The target is a nucleotidyltransferase from Bacteroidota.

Target sequence: MDQKSALEIGRKFLILLLQHEYPVKQMYLYGSYARGNHHKDSDIDLAIILNELPDPFQTQVNLLKLTWKFDTRVEPHPFDEKDFASTNPVIKEILRTGIEISA

Starting nanobody, numbered sequentially like the target: QVQLVETGGGLVQAGGSLRLSCAASGNIFRPIEMGWYRQAPGKQRELVAAITYDGDAYYADSVQGRFTISRDNAKNAVYLQMNSLTPEDTAVYFCNALFLLSISYYYTEDYWGQGTQVTVSS

A model of the two together, with the target as the first chain:
Amino acid sequence: MDQKSALEIGRKFLILLLQHEYPVKQMYLYGSYARGNHHKDSDIDLAIILNELPDPFQTQVNLLKLTWKFDTRVEPHPFDEKDFASTNPVIKEILRTGIEISA
Amino acid sequence: QVQLVETGGGLVQAGGSLRLSCAASGNIFRPIEMGWYRQAPGKQRELVAAITYDGDAYYADSVQGRFTISRDNAKNAVYLQMNSLTPEDTAVYFCNALFLLSISYYYTEDYWGQGTQVTVSS
């Protein structure tokens, strides 16, 4: 699978999240598919910036449940918009190498 | 350091039952999901069942109604009751646990057991 295919899977996942009424502000593809050094078994890392994230544990659980019936290669990573700052090393990587996904 | 230890595999006749157990050990942590995958010879590893920390469970279509997953949050343990076994259930079964490593960073990491062989004879 190539980067274009990973981006299309991410776009479909964004549509799914919007259908389930998640308050998505932004989504990025990041990790190996964004850098272009992926392999056959690489995860599709998706950063999901939400307007609010009052329960990070439960949100991670709910996102995982969605991937079981969608594409198990997707690895969702939710962030609260107010905590999405460049001082976080993961967020630095997303901002430097990530590819924004729009519906 | 998280270690997952599987027990309960073995040889069983078709129509029989087995119960797999897996416990996570290590520092204090809270797995958001635990589950069982299996891999038969020459096949890709597949999800069999998963259970979230809040108790919701997912099953592959091939095992729905025959297998039951449960967890003991006090022990960080997960169990798979396998009933009405058929030779198609023969595989190595792997325990999996997904951890949220840091709430401020929302990092997750998967941990895997060594696997336990389940063999179903006809």
């Amino acid at each position: 699978m190539d980067q274009k295919s990973a981006l299309e899977i991410g776009r479909k996942f964004l549509i799914l999240l919007l259908q389930h009424e998640y308050p998505v502000k932004q989504m990025y593809l990041y990790g190996s598919y964004a850098r272009g050094n992926h392999h056959k078994d690489s995860d599709i890392d998706l950063a999901i910036i939400l307007n609010e994230l009052p329960d990070p544990f439960q949100t991670q659980v709910n996102l995982l449940k969605l991937t079981w019936k969608f594409d198990t290669r997707v690895e969702p990573h939710p962030f609260d918009e107010k905590d999405f700052a460049s001082t976080n090393p993961v967020i630095k990587e997303i901002l430097r190498t990530g590819i924004e996904i729009s519906a | 350091q998280v270690q997952l230890v599987e027990t309960g595999g073995g040889l069983v006749q078709a129509g029989g039952s087995l119960r797999l157990s897996c416990a996570a050990s290590g520092n204090i942590f809270r797995p958001i999901e635990m589950g069982w995958y299996r891999q038969a010879p020459g096949k890709q590893r597949e999800l069999v069942a998963a259970i979230t920390y809040d108790g919701d469970a997912y099953y592959a279509d091939s095992v729905q109604g025959r297998f039951t997953i449960s967890r003991d949050n006090a022990k960080n343990a997960v169990y798979l009751q396998m009933n009405s076994l058929t030779p198609e259930d023969t595989a190595v079964y792997f325990c999996n646990a997904l951890f949220l490593l840091s709430i401020s960073y929302y990092y997750t990491e998967d941990y895997w057991g060594q696997g336990t062989q389940v063999t179903v004879s006809s």

Every structure and binding effect described here is a computed prediction, and nothing has been measured.

## Positions 32 and 108

What happens when the nanobody takes I32→V in CDR1 and T108→L in CDR3? The pair is predicted to diminish binding, and the variant has no reliable pose. In the starting design, I32 rests on the target's helical F57 and Q60, while T108 only grazes Q60 and H77. Those contacts do not explain the setback, and the start remains the working design.

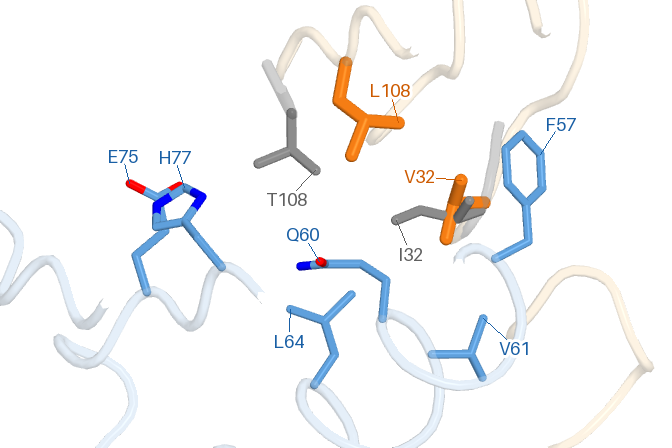
I32→V and T108→L are overlaid on the earlier pose near F57, Q60 and H77, with old side chains gray, new ones orange and target residues blue. Dashes in these pictures mark polar contacts in a single prediction; only those that persist from model to model count as bonds in the text.

## Two CDR3 tyrosines

How does the nanobody fare with Y105→F and Y107→I? The modelled interface improves. Y105 lay against the target's N88 and P89, whereas F105 packs on N88 and forms a backbone hydrogen bond with it. I107 touches the target's V90 more lightly than the tyrosine did, and the binder's I32 gains the target's V61. Shedding the hydroxyls may let the loop settle differently. Both changes enter the working design.

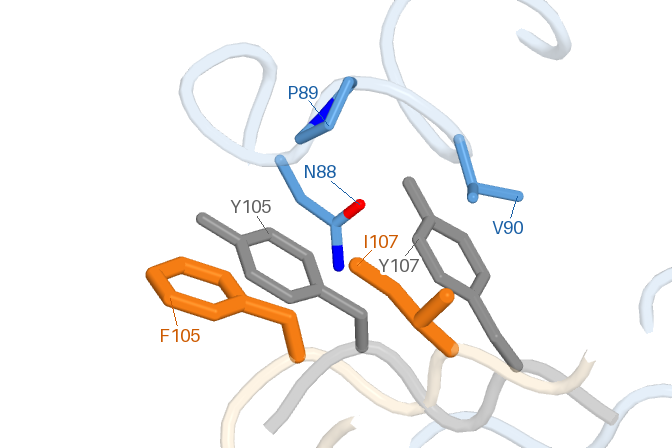
Y105→F and Y107→I are shown beside the target's N88, P89 and V90.

## CDR2 around W68

What do A50→F, T52→D and A57→W do to CDR2? They are predicted to diminish binding sharply, leaving no dependable pose. All three original residues touch the target's W68, A57 only faintly, and T52 also meets V61 and K65. Large rings may crowd this spot, and aspartate would be costly to bury against valine and tryptophan.

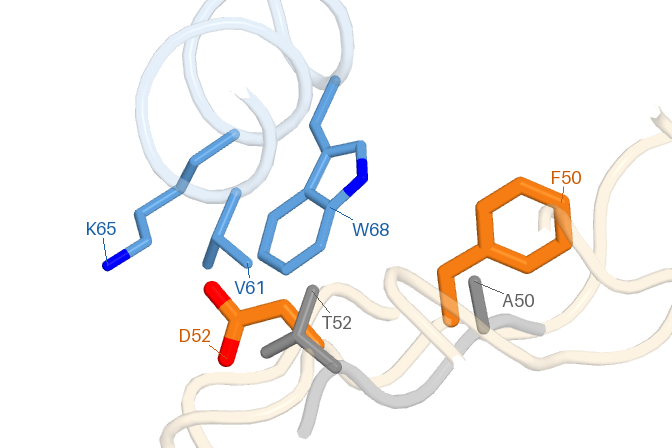
T52→D and A50→F appear with the target's V61, K65 and W68.

## Positions 33 and 57

And E33→D in CDR1 with A57→K in CDR2? The modelled interface deteriorates badly, with no convincing placement. The binder's E33 hydrogen-bonds to the target's W68, and the shorter aspartate may not reach. A lysine at 57 also brings length and charge where alanine just brushed that ring.

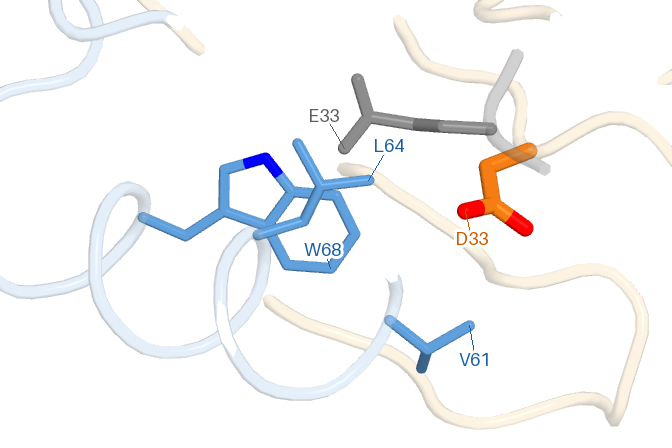
E33→D is drawn near the target's V61, L64 and W68.

## Polar side chains in CDR1 and CDR2

What comes of I32→E, D56→N and Y58→K? This variant is predicted to diminish binding greatly, and its pose is uncertain. I32 nestles among the target's F57, Q60, V61 and L64, a mostly greasy setting for a glutamate. Asparagine cannot keep D56's salt bridge to the target's K65, and lysine lacks the ring that Y58 lays against W68 and T72.

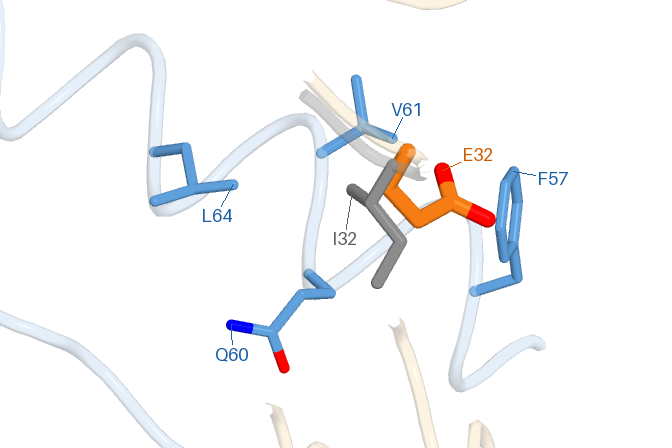
I32→E is overlaid on the earlier pose among the target's F57, Q60, V61 and L64.

## Rings at 32 and 100

How do I32→Y in CDR1 and L100→W in CDR3 turn out? The modelled interface deteriorates severely, and no trustworthy pose emerges. Both original side chains press on the target's F57, so the larger rings may be competing for limited room.

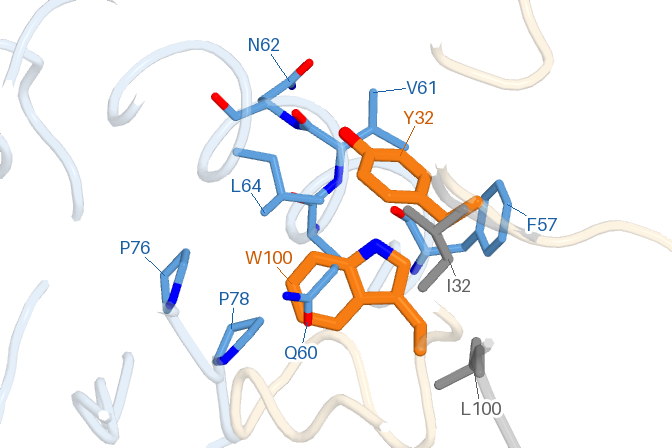
I32→Y and L100→W are overlaid on the earlier pose near the target's F57, Q60, V61 and L64.

## Positions 58 and 110

What about Y58→R in CDR2 with D110→G in CDR3? They are predicted to diminish binding markedly, and the binder finds no clear seat. Glycine removes a negative charge near the target's acidic D43 and E75, which could help, but it also makes the loop more flexible. Arginine, meanwhile, gives up the aromatic ring that covered W68 and T72.

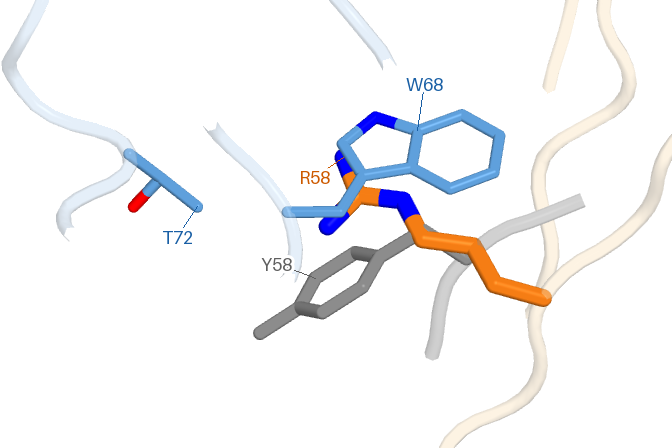
Y58→R is shown with the target's W68 and T72.

## Positions 54, 58 and 106

Where do D54→R, Y58→F and Y106→S lead? The modelled interface deteriorates steeply, again without a reliable pose. Arginine puts a like charge where D54 paired with the target's K65. Serine removes the CDR3 ring that touched the target's L53, P56 and F79 and hydrogen-bonded to D83. Either could matter more than the hydroxyl lost at 58.

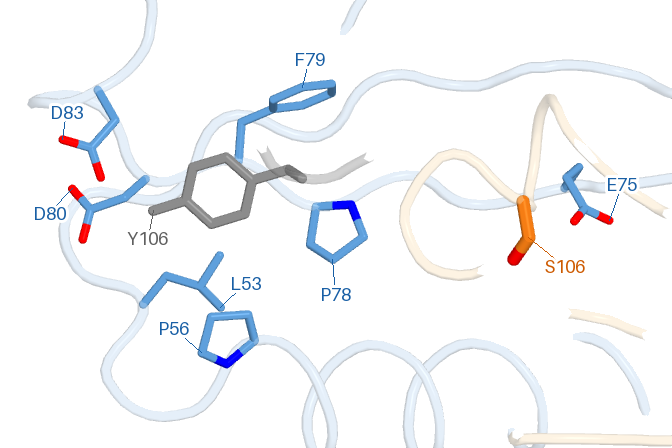
Y106→S is overlaid on the earlier pose near the target's L53, P56, F79 and D83.

## A change in each loop

What is the effect of I32→V, T52→V and L98→K? The trio is predicted to boost binding. V32 keeps the isoleucine's partners, and V52 keeps the target's V61, K65 and W68 while trading a hydroxyl for a methyl. K98 still packs on the target's L64 and adds a salt bridge to E75, so lysine's greasy stem and charged tip both find a use.

Elsewhere, the binder's L100 reaches P56 and T108 hydrogen-bonds to Q60, though F105 loses its backbone bond. The new salt bridge is a plausible contributor, but it is not tested alone. All three changes join the working design.

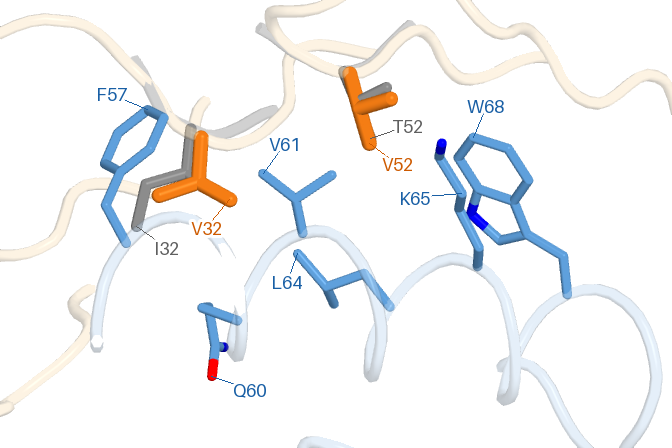
I32→V and T52→V appear against the target's F57, V61, L64, K65 and W68.

## Positions 53 and 110

Do Y53→V in CDR2 and D110→S in CDR3 make a difference? Predicted binding is essentially unchanged. Valine still meets the target's F57, and serine removes the like charge near D43 and E75. The binder's Y58 gains K69, but V32 slips off F57 and Q60, so gains and losses may cancel. The working design stays as it is.

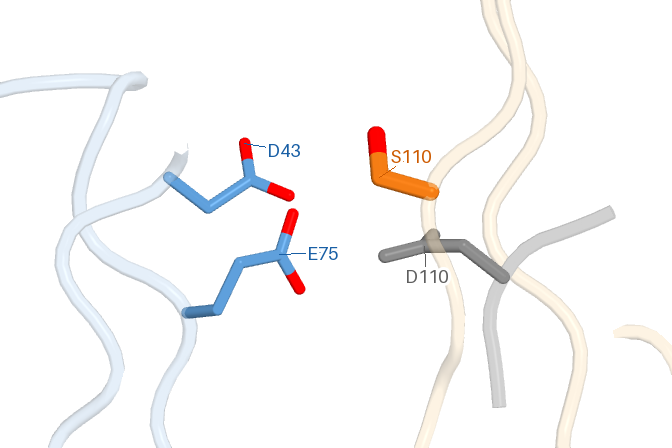
D110→S is drawn beside the target's D43 and E75.

## Positions 101 and 108

What follows from L101→Y and T108→L in CDR3? The modelled interface improves. T108 offered a hydrogen bond to the target's Q60, whereas L108 packs against Q60, L64 and E75 and makes a backbone hydrogen bond with H77 on a strand. Position 101 has no lasting target contact with either residue, making L108 the likelier source of the gain.

Both changes are carried forward. The working design now holds V32 and L108, the pair that fared poorly in the starting design, so their value seems to depend on the surrounding residues.

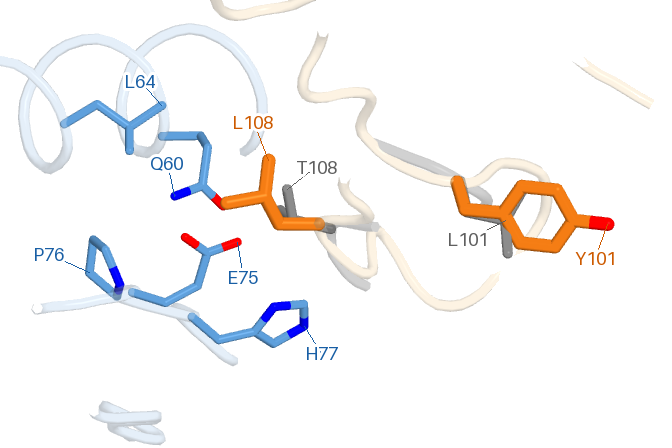
T108→L and L101→Y are shown with the target's Q60, L64, E75 and H77.

## Positions 58 and 106

How does the working design respond to Y58→R and Y106→L? These are predicted to diminish binding substantially. R58 still meets the target's W68 and L106 still meets P56, but other packing disappears: the binder's L47 leaves T72, A50 leaves W68 and K98 leaves L64. The tyrosines may help seat the whole binder.

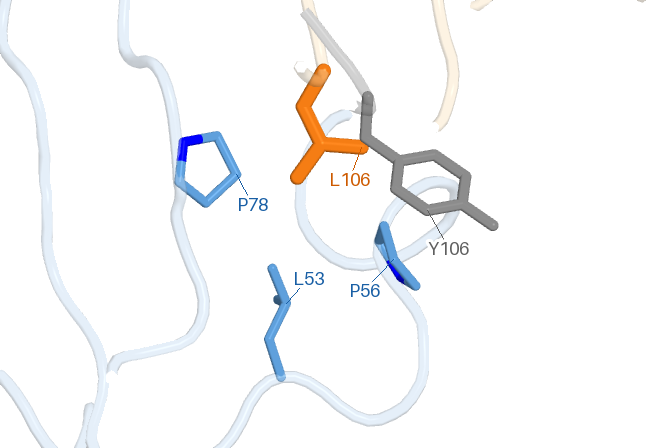
Y106→L appears near the target's L53, P56 and P78.

## Along CDR3

What do K98→H, F105→W and L108→I bring? The modelled interface deteriorates heavily. H98 exchanges the salt bridge to the target's E75 for a hydrogen bond and loses L64, while W105 keeps N88 and P89. I108 retains only Q60 and loses the backbone bond to H77, perhaps because isoleucine branches closer to the backbone than leucine does.

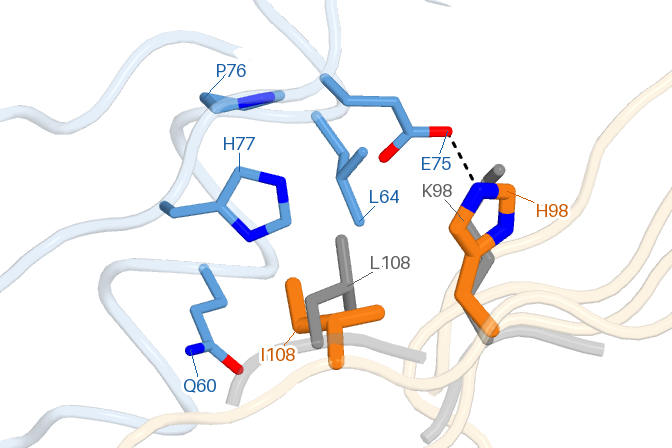
L108→I and K98→H are drawn with the target's Q60, L64, E75 and H77.

## Positions 53, 103 and 110

What if Y53→V and D110→S are joined by I103→G in CDR3? Predicted binding holds about level, and the working design is retained. V53 stays on the target's F57, S110 just grazes E75, and position 103 has no steady partner before or after. The binder's E33 and Y58 gain packing while R30 and V32 lose some.

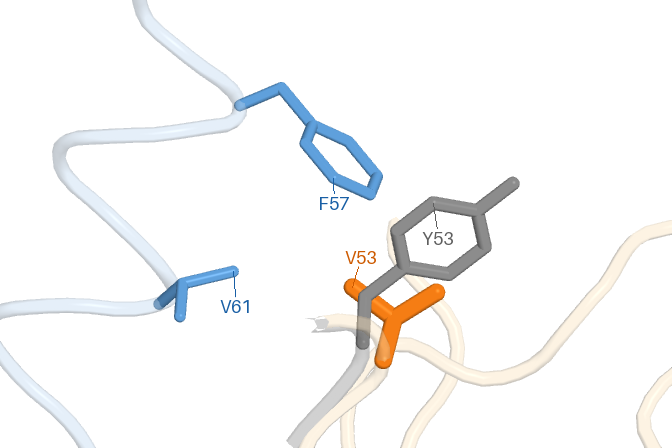
Y53→V is shown beside the target's F57 and V61.

## Positions 30, 32 and 106

How do R30→K, V32→W and Y106→F play out? They are predicted to diminish binding drastically, with no credible pose. R30 on the target's F57 and Y106 on P56 get similar replacements, but tryptophan is far larger than the valine tucked between F57, V61 and L64. Crowding at 32 would fit the earlier tyrosine variant too.

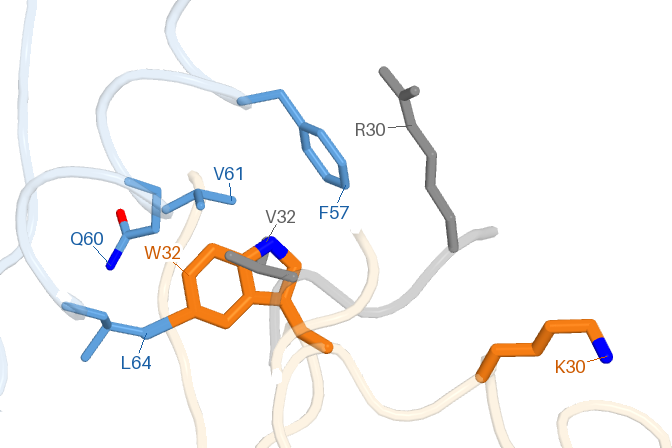
V32→W and R30→K appear near the target's F57, Q60, V61 and L64.

## Positions 50, 100 and 107

What results from A50→I, L100→V and I107→Y? The modelled interface deteriorates. I50 still touches the target's W68, but the shorter V100 keeps Q60 and loses F57, and Y107 does not hold V90. The binder's D56 picks up W68 as L47 lets go of T72. Thinner hydrophobic packing is a likely cause.

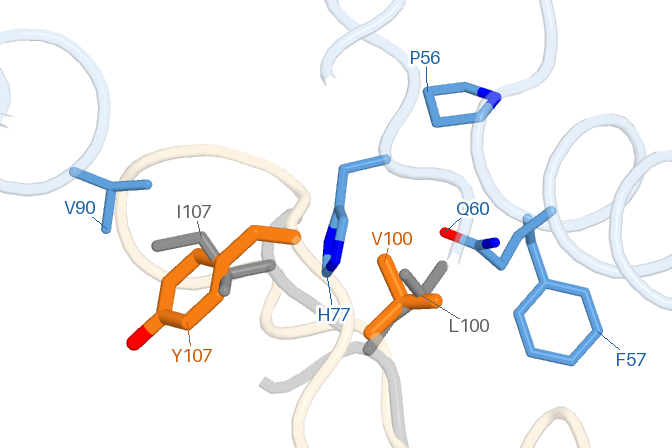
L100→V and I107→Y are drawn with the target's F57, Q60 and V90.

## Charges in CDR2

What happens with A50→E, I51→K and Y53→R? The set is predicted to diminish binding profoundly, and no pose is convincing. A50 sits on the target's W68, I51 skims it and Y53 lies on F57. Charged groups probably pay too much to shed water against these rings, and K51 may also disturb the nanobody's fold.

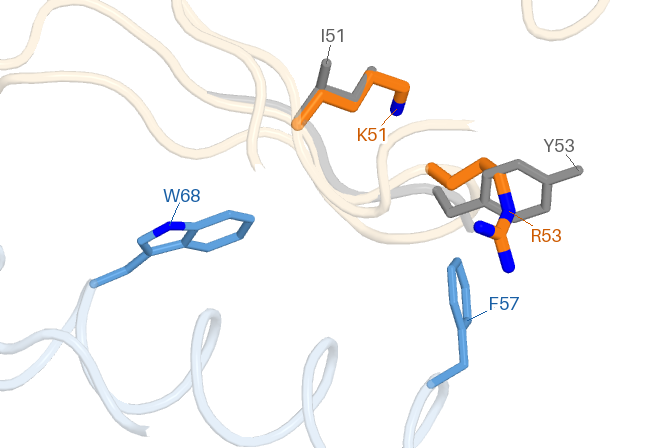
Y53→R and I51→K are overlaid on the earlier pose near the target's F57 and W68.

## Positions 33, 100 and 108

And E33→D with L100→Q and L108→Y? The modelled interface deteriorates by a wide margin. D33 loses the hydrogen bond to the target's W68, the polar Q100 hardly reaches F57, and Y108 keeps only Q60. A new hydrogen bond from the binder's framework Q44 to the backbone of K40 apparently cannot compensate.

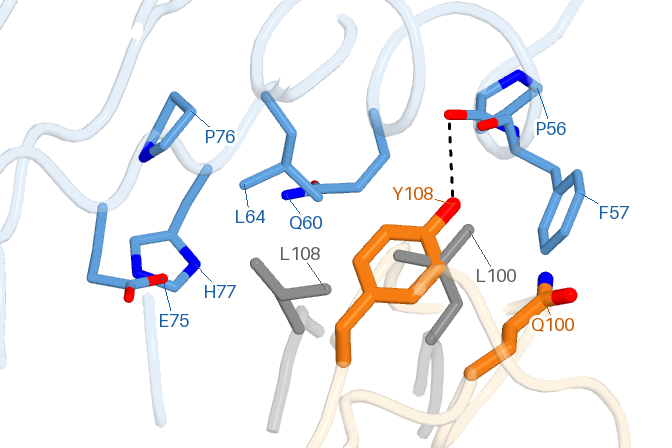
L108→Y and L100→Q are shown among the target's F57, Q60, L64, E75 and H77.

## Positions 30 and 105

What do R30→I and F105→H do? Predicted binding barely moves, so neither is kept. I30 only brushes the target's F57, and H105 has no steady hold on N88 or P89, which suggests that these contacts are peripheral.

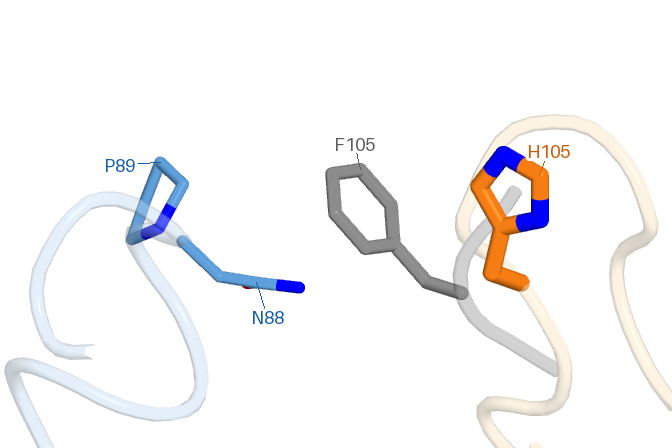
F105→H is drawn beside the target's N88 and P89.

## What this target wants

The best design carries I32→V, T52→V, L98→K, L101→Y, Y105→F, Y107→I and T108→L. It has a confidently modelled interface and is predicted to bind far better than the start.

Its sequence: QVQLVETGGGLVQAGGSLRLSCAASGNIFRPVEMGWYRQAPGKQRELVAAIVYDGDAYYADSVQGRFTISRDNAKNAVYLQMNSLTPEDTAVYFCNAKFLYSISFYILEDYWGQGTQVTVSS

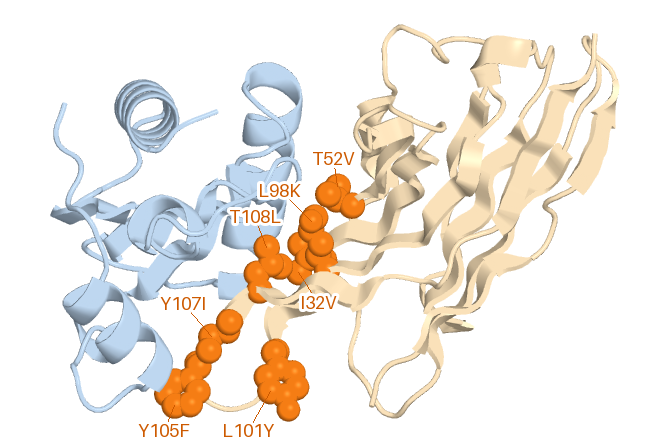
The final complex is shown with the target pale blue, the binder pale orange and side chains that differ from the start as orange spheres.

Because changes came in groups, preferences at single positions are inferences. The predictions favor modest hydrophobic side chains against the target's helical face of F57, V61, L64 and W68: on the binder, that means V32, A50, V52 and L100. They also favor L108 reaching toward the target's H77, Y58 on W68, Y106 on P56 and I107 on V90. Polar residues do best with a matching partner, as with the binder's K98 and the target's E75, D54 and D56 with K65, and E33 with W68.

Binder positions 30, 53, 103, 105 and 110 look more forgiving of the replacements that left predicted binding level. The predictions argue against large rings or charges at 32 and 50, shortening E33, removing the acids facing the target's K65, and replacing the leucines at 100 and 108.